Biochemist: Which surface of Ocr, the DNA-mimicking protein of Escherichia phage T7, does this nanobody cover?

The target sequence is: MAMSNMTYNNVFDHAYEMLKENIRYDDIRDTDDLHDAIHMAADNAVPHYYADIFSVMASEGIDLEFEDSGLMPDTKDVIRILQARIYEQLTIDLWEDAEDLLNEYLEEVEEYEEDEE

The starting binder is: QVQLQESGGGLVQAGGSLRLSCTTSGRTENIKILSWFRQAPGEEREFVGAIGWDDDTTYYADSVKGRFTISRDNAKNTFYLQMNSLKTEDTAVYYCAAIVVSQSDDRYRFQLYWGQGTQVTVSS

In silico complex, binder last:
Amino acid sequence: MAMSNMTYNNVFDHAYEMLKENIRYDDIRDTDDLHDAIHMAADNAVPHYYADIFSVMASEGIDLEFEDSGLMPDTKDVIRILQARIYEQLTIDLWEDAEDLLNEYLEEVEEYEEDEE
Amino acid sequence: QVQLQESGGGLVQAGGSLRLSCTTSGRTENIKILSWFRQAPGEEREFVGAIGWDDDTTYYADSVKGRFTISRDNAKNTFYLQMNSLKTEDTAVYYCAAIVVSQSDDRYRFQLYWGQGTQVTVSS
């Protein structure tokens, strides 16, 4: 609810599929290990979706304050800061689905491991 | 405070070309990104493209890549959207926007400013 997911659906869909693959590829079985899988998925997706970054900017607006680091941000700094905001929102949104994805994986793995014994 | 004003909209046949202009005024010295968006009736505002103020790097939505070009003329405080090979689905109100960075009291602030929009209608 904090933001419309329709404004960044492409970057979210990419990160969601990456999370599913990270759980399976790394054989994640513990919720304590989901943190890295989620952050890796978000980190993989964000650099590829400039259109979604600008679309979120348009729909949610920007009025951000942050501490002066001593240098005026240039264009690349502005882009990186906007990417960081999208990254942060992605991790929040991925967490909403992550436990269900993990449970789906655990059920599949437990069935296969029982069948092989 | 930054003001943005679009111009150059109108009616054009499919396959044709049109150039939109966006003139910036006010406190323009801290503009960092200039962008174009569009909105068709009943739809959300859609990103079209952007240009970085400091390095002129351009970004385009996939739907317009290869057909639209962003450029600017710093002497006139104006940036442009050249639209070629227009299609009926390009029909929309086009908006320019600017991200401005300002500094006050050891803080930076990012602010987004919008123009009023200009109608582009592409007929078949």

Structural biologist: It covers a hydrophobic helical patch around target F54, V78 and I79, an acidic strand from I62 to E67, and the following loop. Every structure and outcome here is computed, with nothing measured. Numbering runs sequentially along each chain, without an antibody scheme.

Biochemist: Relative to the starting binder, would V101Y with Y108K be expected to raise or lower binding?

Structural biologist: Neither; predicted binding is about the same. In CDR3, Y101 touches target M72 and P73 as valine does. K108 gives up tyrosine's broad contact with target F66, D68 and L71 to P73 for a hydrogen bond to the S69 backbone. The contacts don't explain why that costs so little. The start remains the running best.

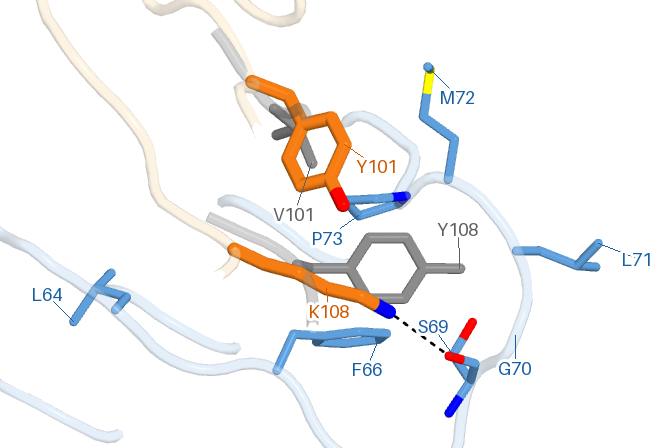
V101Y and Y108K are shown with old side chains gray, new ones orange, and target residues, including F66, S69, M72 and P73, blue. Throughout, dashed lines are the polar contacts of just the one model drawn; the text goes by what most predictions agree on, which may be fewer bonds.

Biochemist: How do K32Y and Y108A alter recognition of the target?

Structural biologist: Predicted recognition worsens greatly. The mutations remove the CDR1 lysine that bonds to the target's P73 backbone, along with the CDR3 ring lying against that loop. The variant cannot be placed reliably, so its contacts are unknown, and neither mutation can be blamed alone.

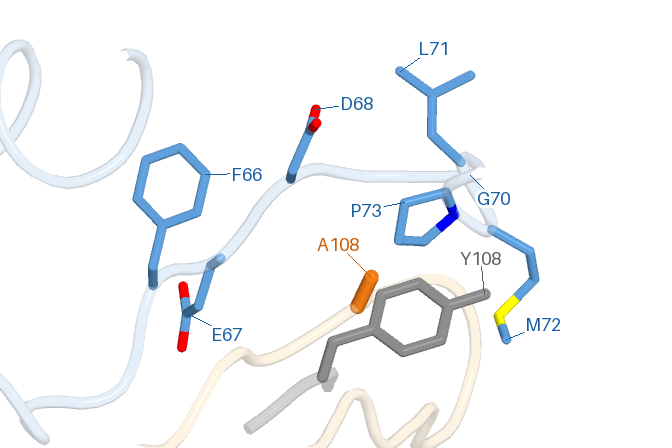
Y108A is shown with target F66, D68, L71, M72 and P73.

Biochemist: Suppose I claim that I33Y with F110L binds better than the running best. Do you agree?

Structural biologist: I agree, it is predicted to bind better. In CDR1, Y33 keeps isoleucine's contacts with target F54, V78 and I79 and adds a hydrogen bond to the T75 backbone. Tyrosine plausibly suits a greasy patch with a polar rim. In CDR3, L110 retains backbone pairing with target L64 and contact with V78, trading I62, F66 and I81 for L82. Either mutation could be responsible, and both carry forward.

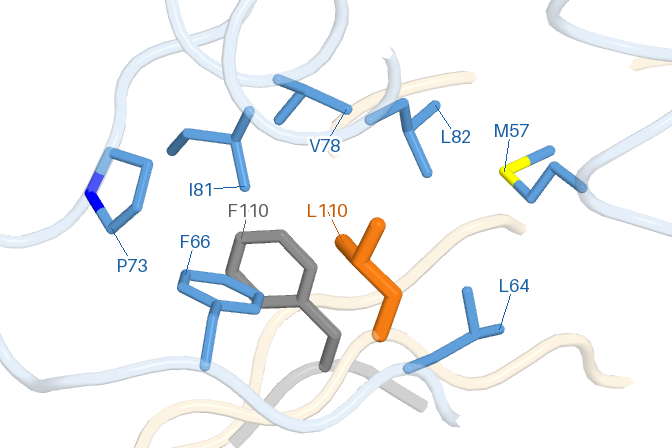
F110L is shown among target L64, F66, V78, I81 and L82.

Biochemist: Should N30I with K32R raise or lower binding?

Structural biologist: It is expected to stay about level, so neither is kept. Binder N30 only grazes target M72, and isoleucine finds no lasting contact. R32 preserves lysine's bond to the target's P73 backbone and also reaches D74 and T75, without evident benefit.

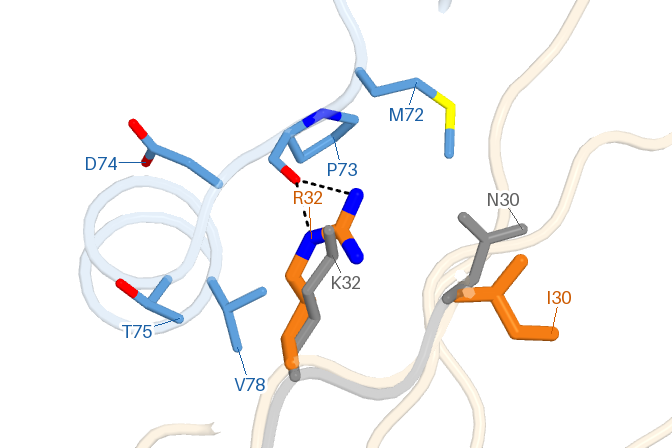
N30I and K32R are shown near target M72, P73, D74 and T75.

Biochemist: What does D106G do to recognition?

Structural biologist: Modelled recognition improves, making this the running best. This CDR3 position pairs with target D68 through the backbone both before and after. My inference is that glycine removes a negative charge near an acidic surface, or lets the loop bend more comfortably.

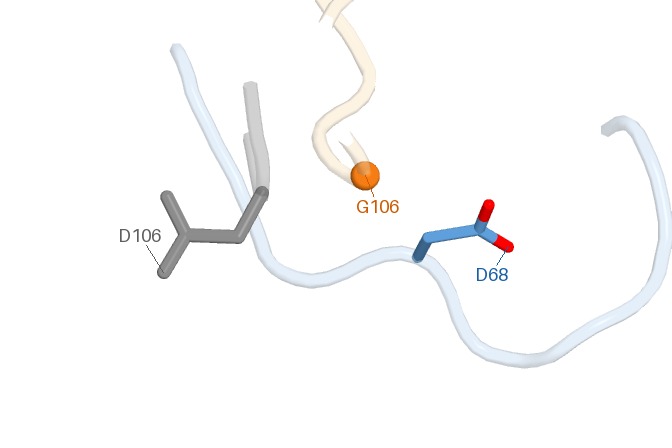
D106G is shown beside target D68.

Biochemist: Would you agree that adding E29F and K32R makes a better binder?

Structural biologist: No, it is predicted to be about equal, and the running best stands. Position 29 in CDR1 has no stable hold on the target as either glutamate or phenylalanine. R32 again keeps the bond to target P73 while extending over D74 and T75.

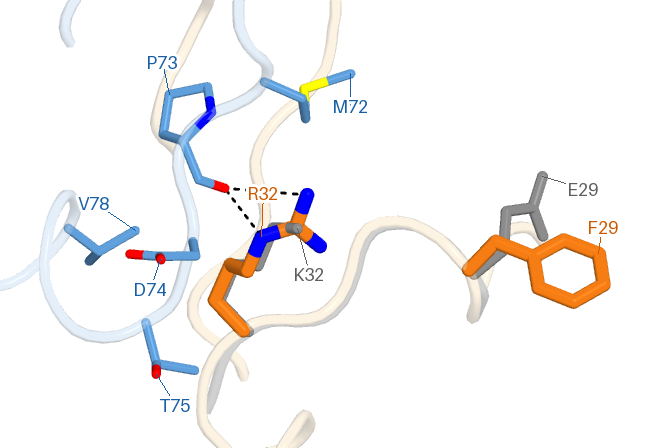
E29F and K32R are shown with target P73, D74, T75 and V78.

Biochemist: Would W53S with Q103R strengthen or weaken binding?

Structural biologist: Strengthen it, according to the prediction, and both join the running best. In CDR3, glutamine's hydrogen bond to target D68 becomes an arginine salt bridge. In CDR2, residue 53 only brushes target T75 either way. Binder framework residues E46 and F47 also pick up target S4. The charge pairing is an appealing explanation, but this variant doesn't isolate it.

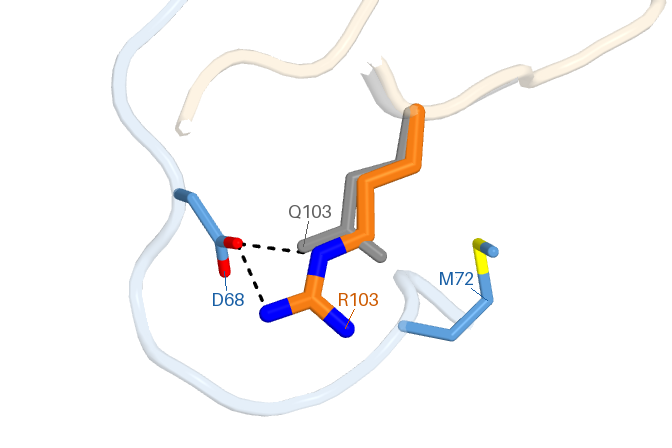
Q103R is shown with target D68 and M72.

Biochemist: How does Y33G change recognition?

Structural biologist: It becomes far worse in the prediction. Glycine loses the ring's contacts with target F54, T75, V78 and I79, plus the hydrogen bond to the T75 backbone. As a lone mutation, it makes a strong case that filling this patch matters, so Y33 stays.

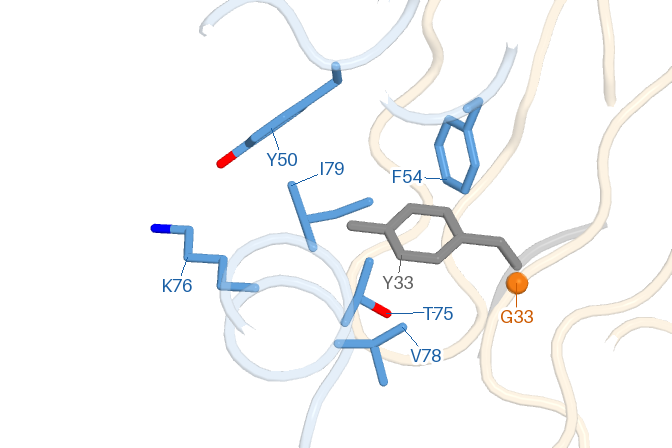
Y33G is shown against target F54, T75, V78 and I79.

Biochemist: Say K32W with G106R beats the running best. Agree or disagree?

Structural biologist: Disagree; predicted binding is far worse. W32 lies along target P73 to T75 but lacks lysine's hydrogen bond, and neighbouring binder Y33 loses its hold on T75 and I79. R106 keeps the backbone pairing with target D68. Tryptophan may crowd Y33, though losing glycine could also hurt.

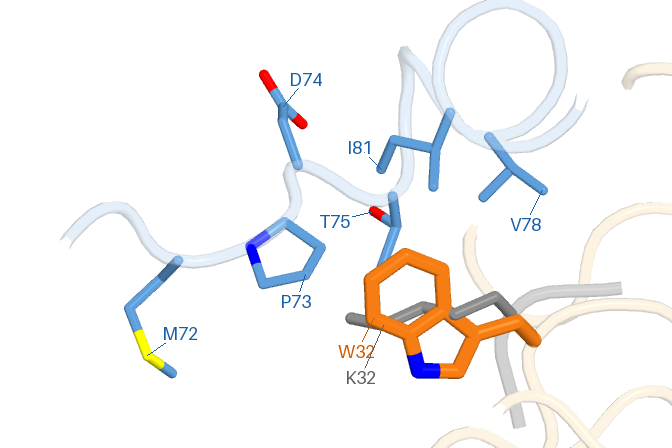
K32W is shown beside target P73, D74, T75 and V78.

Biochemist: Would K32L with G106Y raise or lower binding?

Structural biologist: It is expected to lower it. L32 still touches target V78, but its hydrocarbon side chain cannot bond to the P73 backbone. Y106 maintains the pairing with target D68. The cost could come from the missing hydrogen bond, reduced loop freedom, or both.

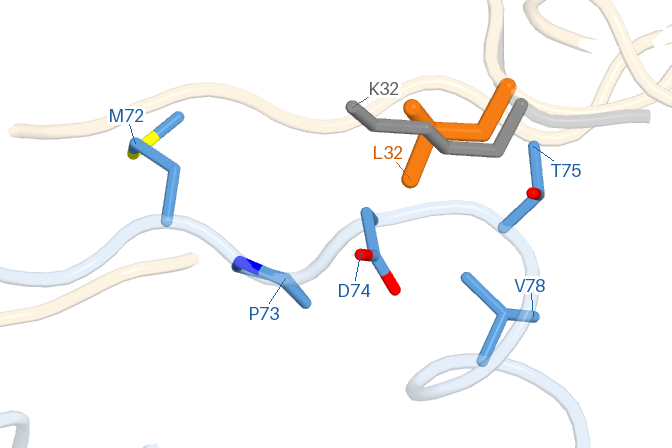
K32L is shown with target P73, T75 and V78.

Biochemist: How does Q111K affect recognition?

Structural biologist: Predicted recognition is essentially unchanged, so Q111 stays. Either side chain at this CDR3 position rests against target D63, and lysine forms no salt bridge. Simply placing a positive charge near an acid seems insufficient.

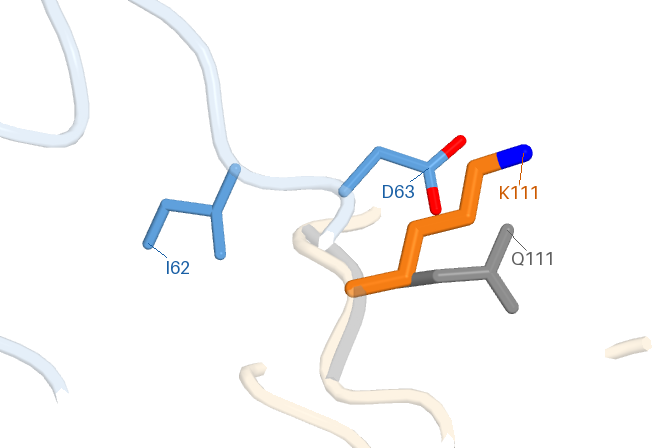
Q111K is shown next to target I62 and D63.

Biochemist: Take the claim that G106K with R109D improves binding. Does it hold?

Structural biologist: No, computed binding is far worse. In CDR3, R109 forms a salt bridge with target D63 and leans against E65. Aspartate forfeits that bridge and puts a negative charge near E65, while K106 loses the backbone pairing with target D68. Repulsion probably contributes, although the two effects cannot be separated.

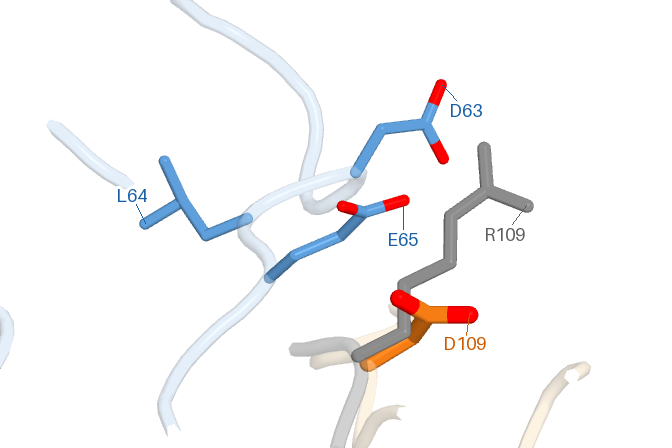
R109D is shown alongside target D63, L64 and E65.

Biochemist: Would you expect S53G with Y108N to raise or lower binding?

Structural biologist: Neither; the prediction is about level, and the running best stands. Binder residue 53 remains marginal to target T75. N108 loses tyrosine's contacts with target L71 to P73 but preserves backbone pairing with F66. Binder R103 now reaches target G70, L71 and M72, which may compensate.

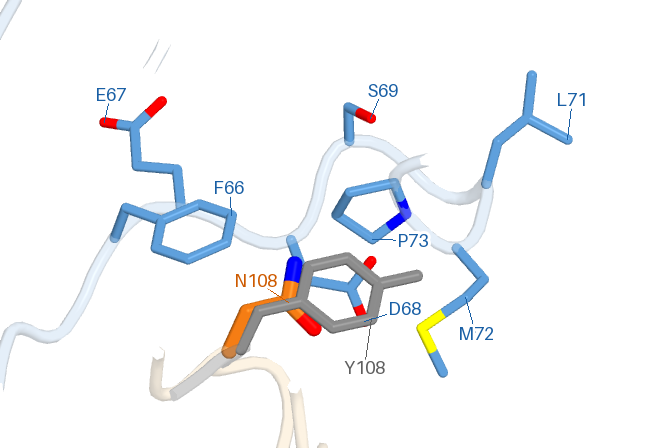
Y108N is shown with target F66, D68, L71 and M72.

Biochemist: What happens to recognition with A50F and L110F?

Structural biologist: It is predicted to worsen sharply. Binder A50 in CDR2 sits against target F54, and L110 against I62, V78 and I81. No trustworthy arrangement emerges for the variant. Since the starting binder accommodates F110, I suspect crowding at position 50, but that is unproven.

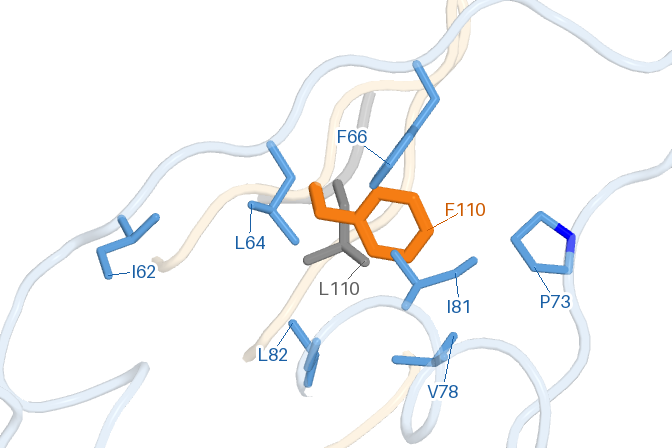
L110F is shown among target I62, L64, V78 and I81.

Biochemist: Suppose K32Y with L112W is a better binder. Agree or disagree?

Structural biologist: Disagree; modelled binding is far worse. Y32 keeps the bond to the target's P73 backbone and spreads over D74 and T75. In CDR3, W112 touches target F54 and L64 but loses leucine's contact and backbone pairing with I62. That lost pairing may matter, as may bulk at position 32.

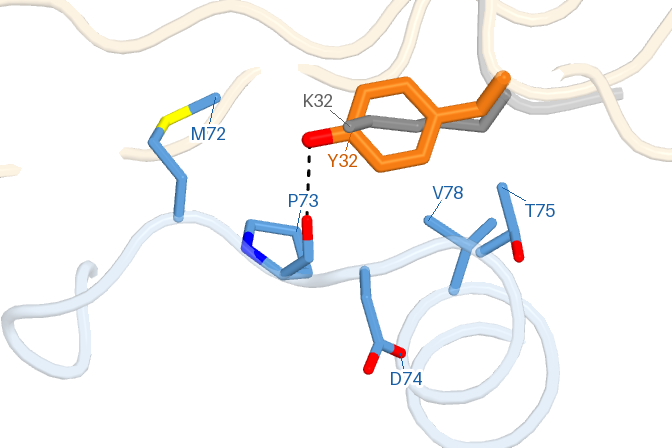
K32Y is shown near target P73, D74, T75 and V78.

Biochemist: Should K32R with Y108N raise or lower binding?

Structural biologist: Neither; predicted binding is about the same, and they aren't kept. R32 retains the bond to target P73 and adds D74 and T75. N108 holds only target F66, including the backbone pairing, while binder R103 reaches M72, perhaps covering for the missing ring.

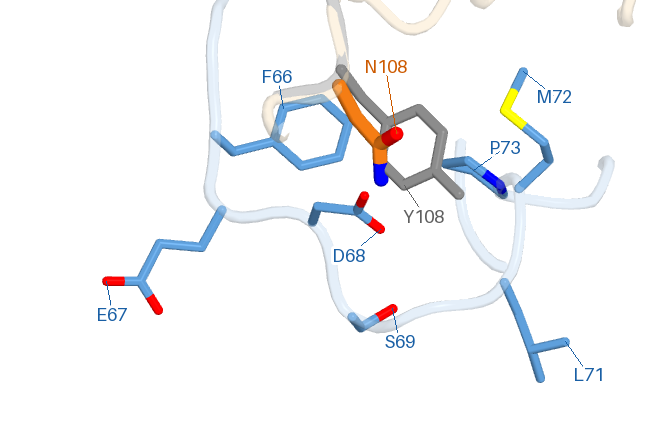
Y108N is shown beside target F66, D68, M72 and P73.

Biochemist: Which design comes out best overall?

Structural biologist: The one carrying I33Y, W53S, Q103R, D106G and F110L. It is predicted to bind far better than the start, with a confidently modelled interface.

Its sequence is: QVQLQESGGGLVQAGGSLRLSCTTSGRTENIKYLSWFRQAPGEEREFVGAIGSDDDTTYYADSVKGRFTISRDNAKNTFYLQMNSLKTEDTAVYYCAAIVVSRSDGRYRLQLYWGQGTQVTVSS

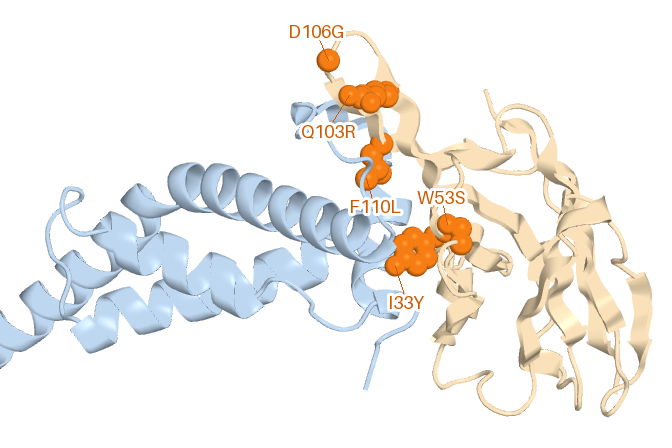
The whole final complex is shown with the target pale blue, the binder pale orange, and side chains that differ from the start as orange spheres.

Biochemist: So what does this target want from a binder?

Structural biologist: The predictions favor covering the helical patch with hydrophobic side chains that fit. Binder Y33 has the clearest support, combining a ring with a hydrogen bond. F37, F47, a small A50 and L110 cover more of that surface. Position 32 does best with lysine or arginine reaching the target's P73 backbone.

Along the acidic strand and loop, they favor CDR3 backbone pairing through binder positions 106, 108, 110 and 112, with glycine at 106. Binder arginines 103, 107 and 109 meet target D68, E65 and D63, respectively. The ring at 108 appears replaceable by asparagine despite its extensive contacts.

They argue against stripping away the side chain at binder position 33. Less certainly, because those mutations come in pairs, they also disfavor an acid at 109, aromatics or leucine at 32, and bulky rings at 50 or 112.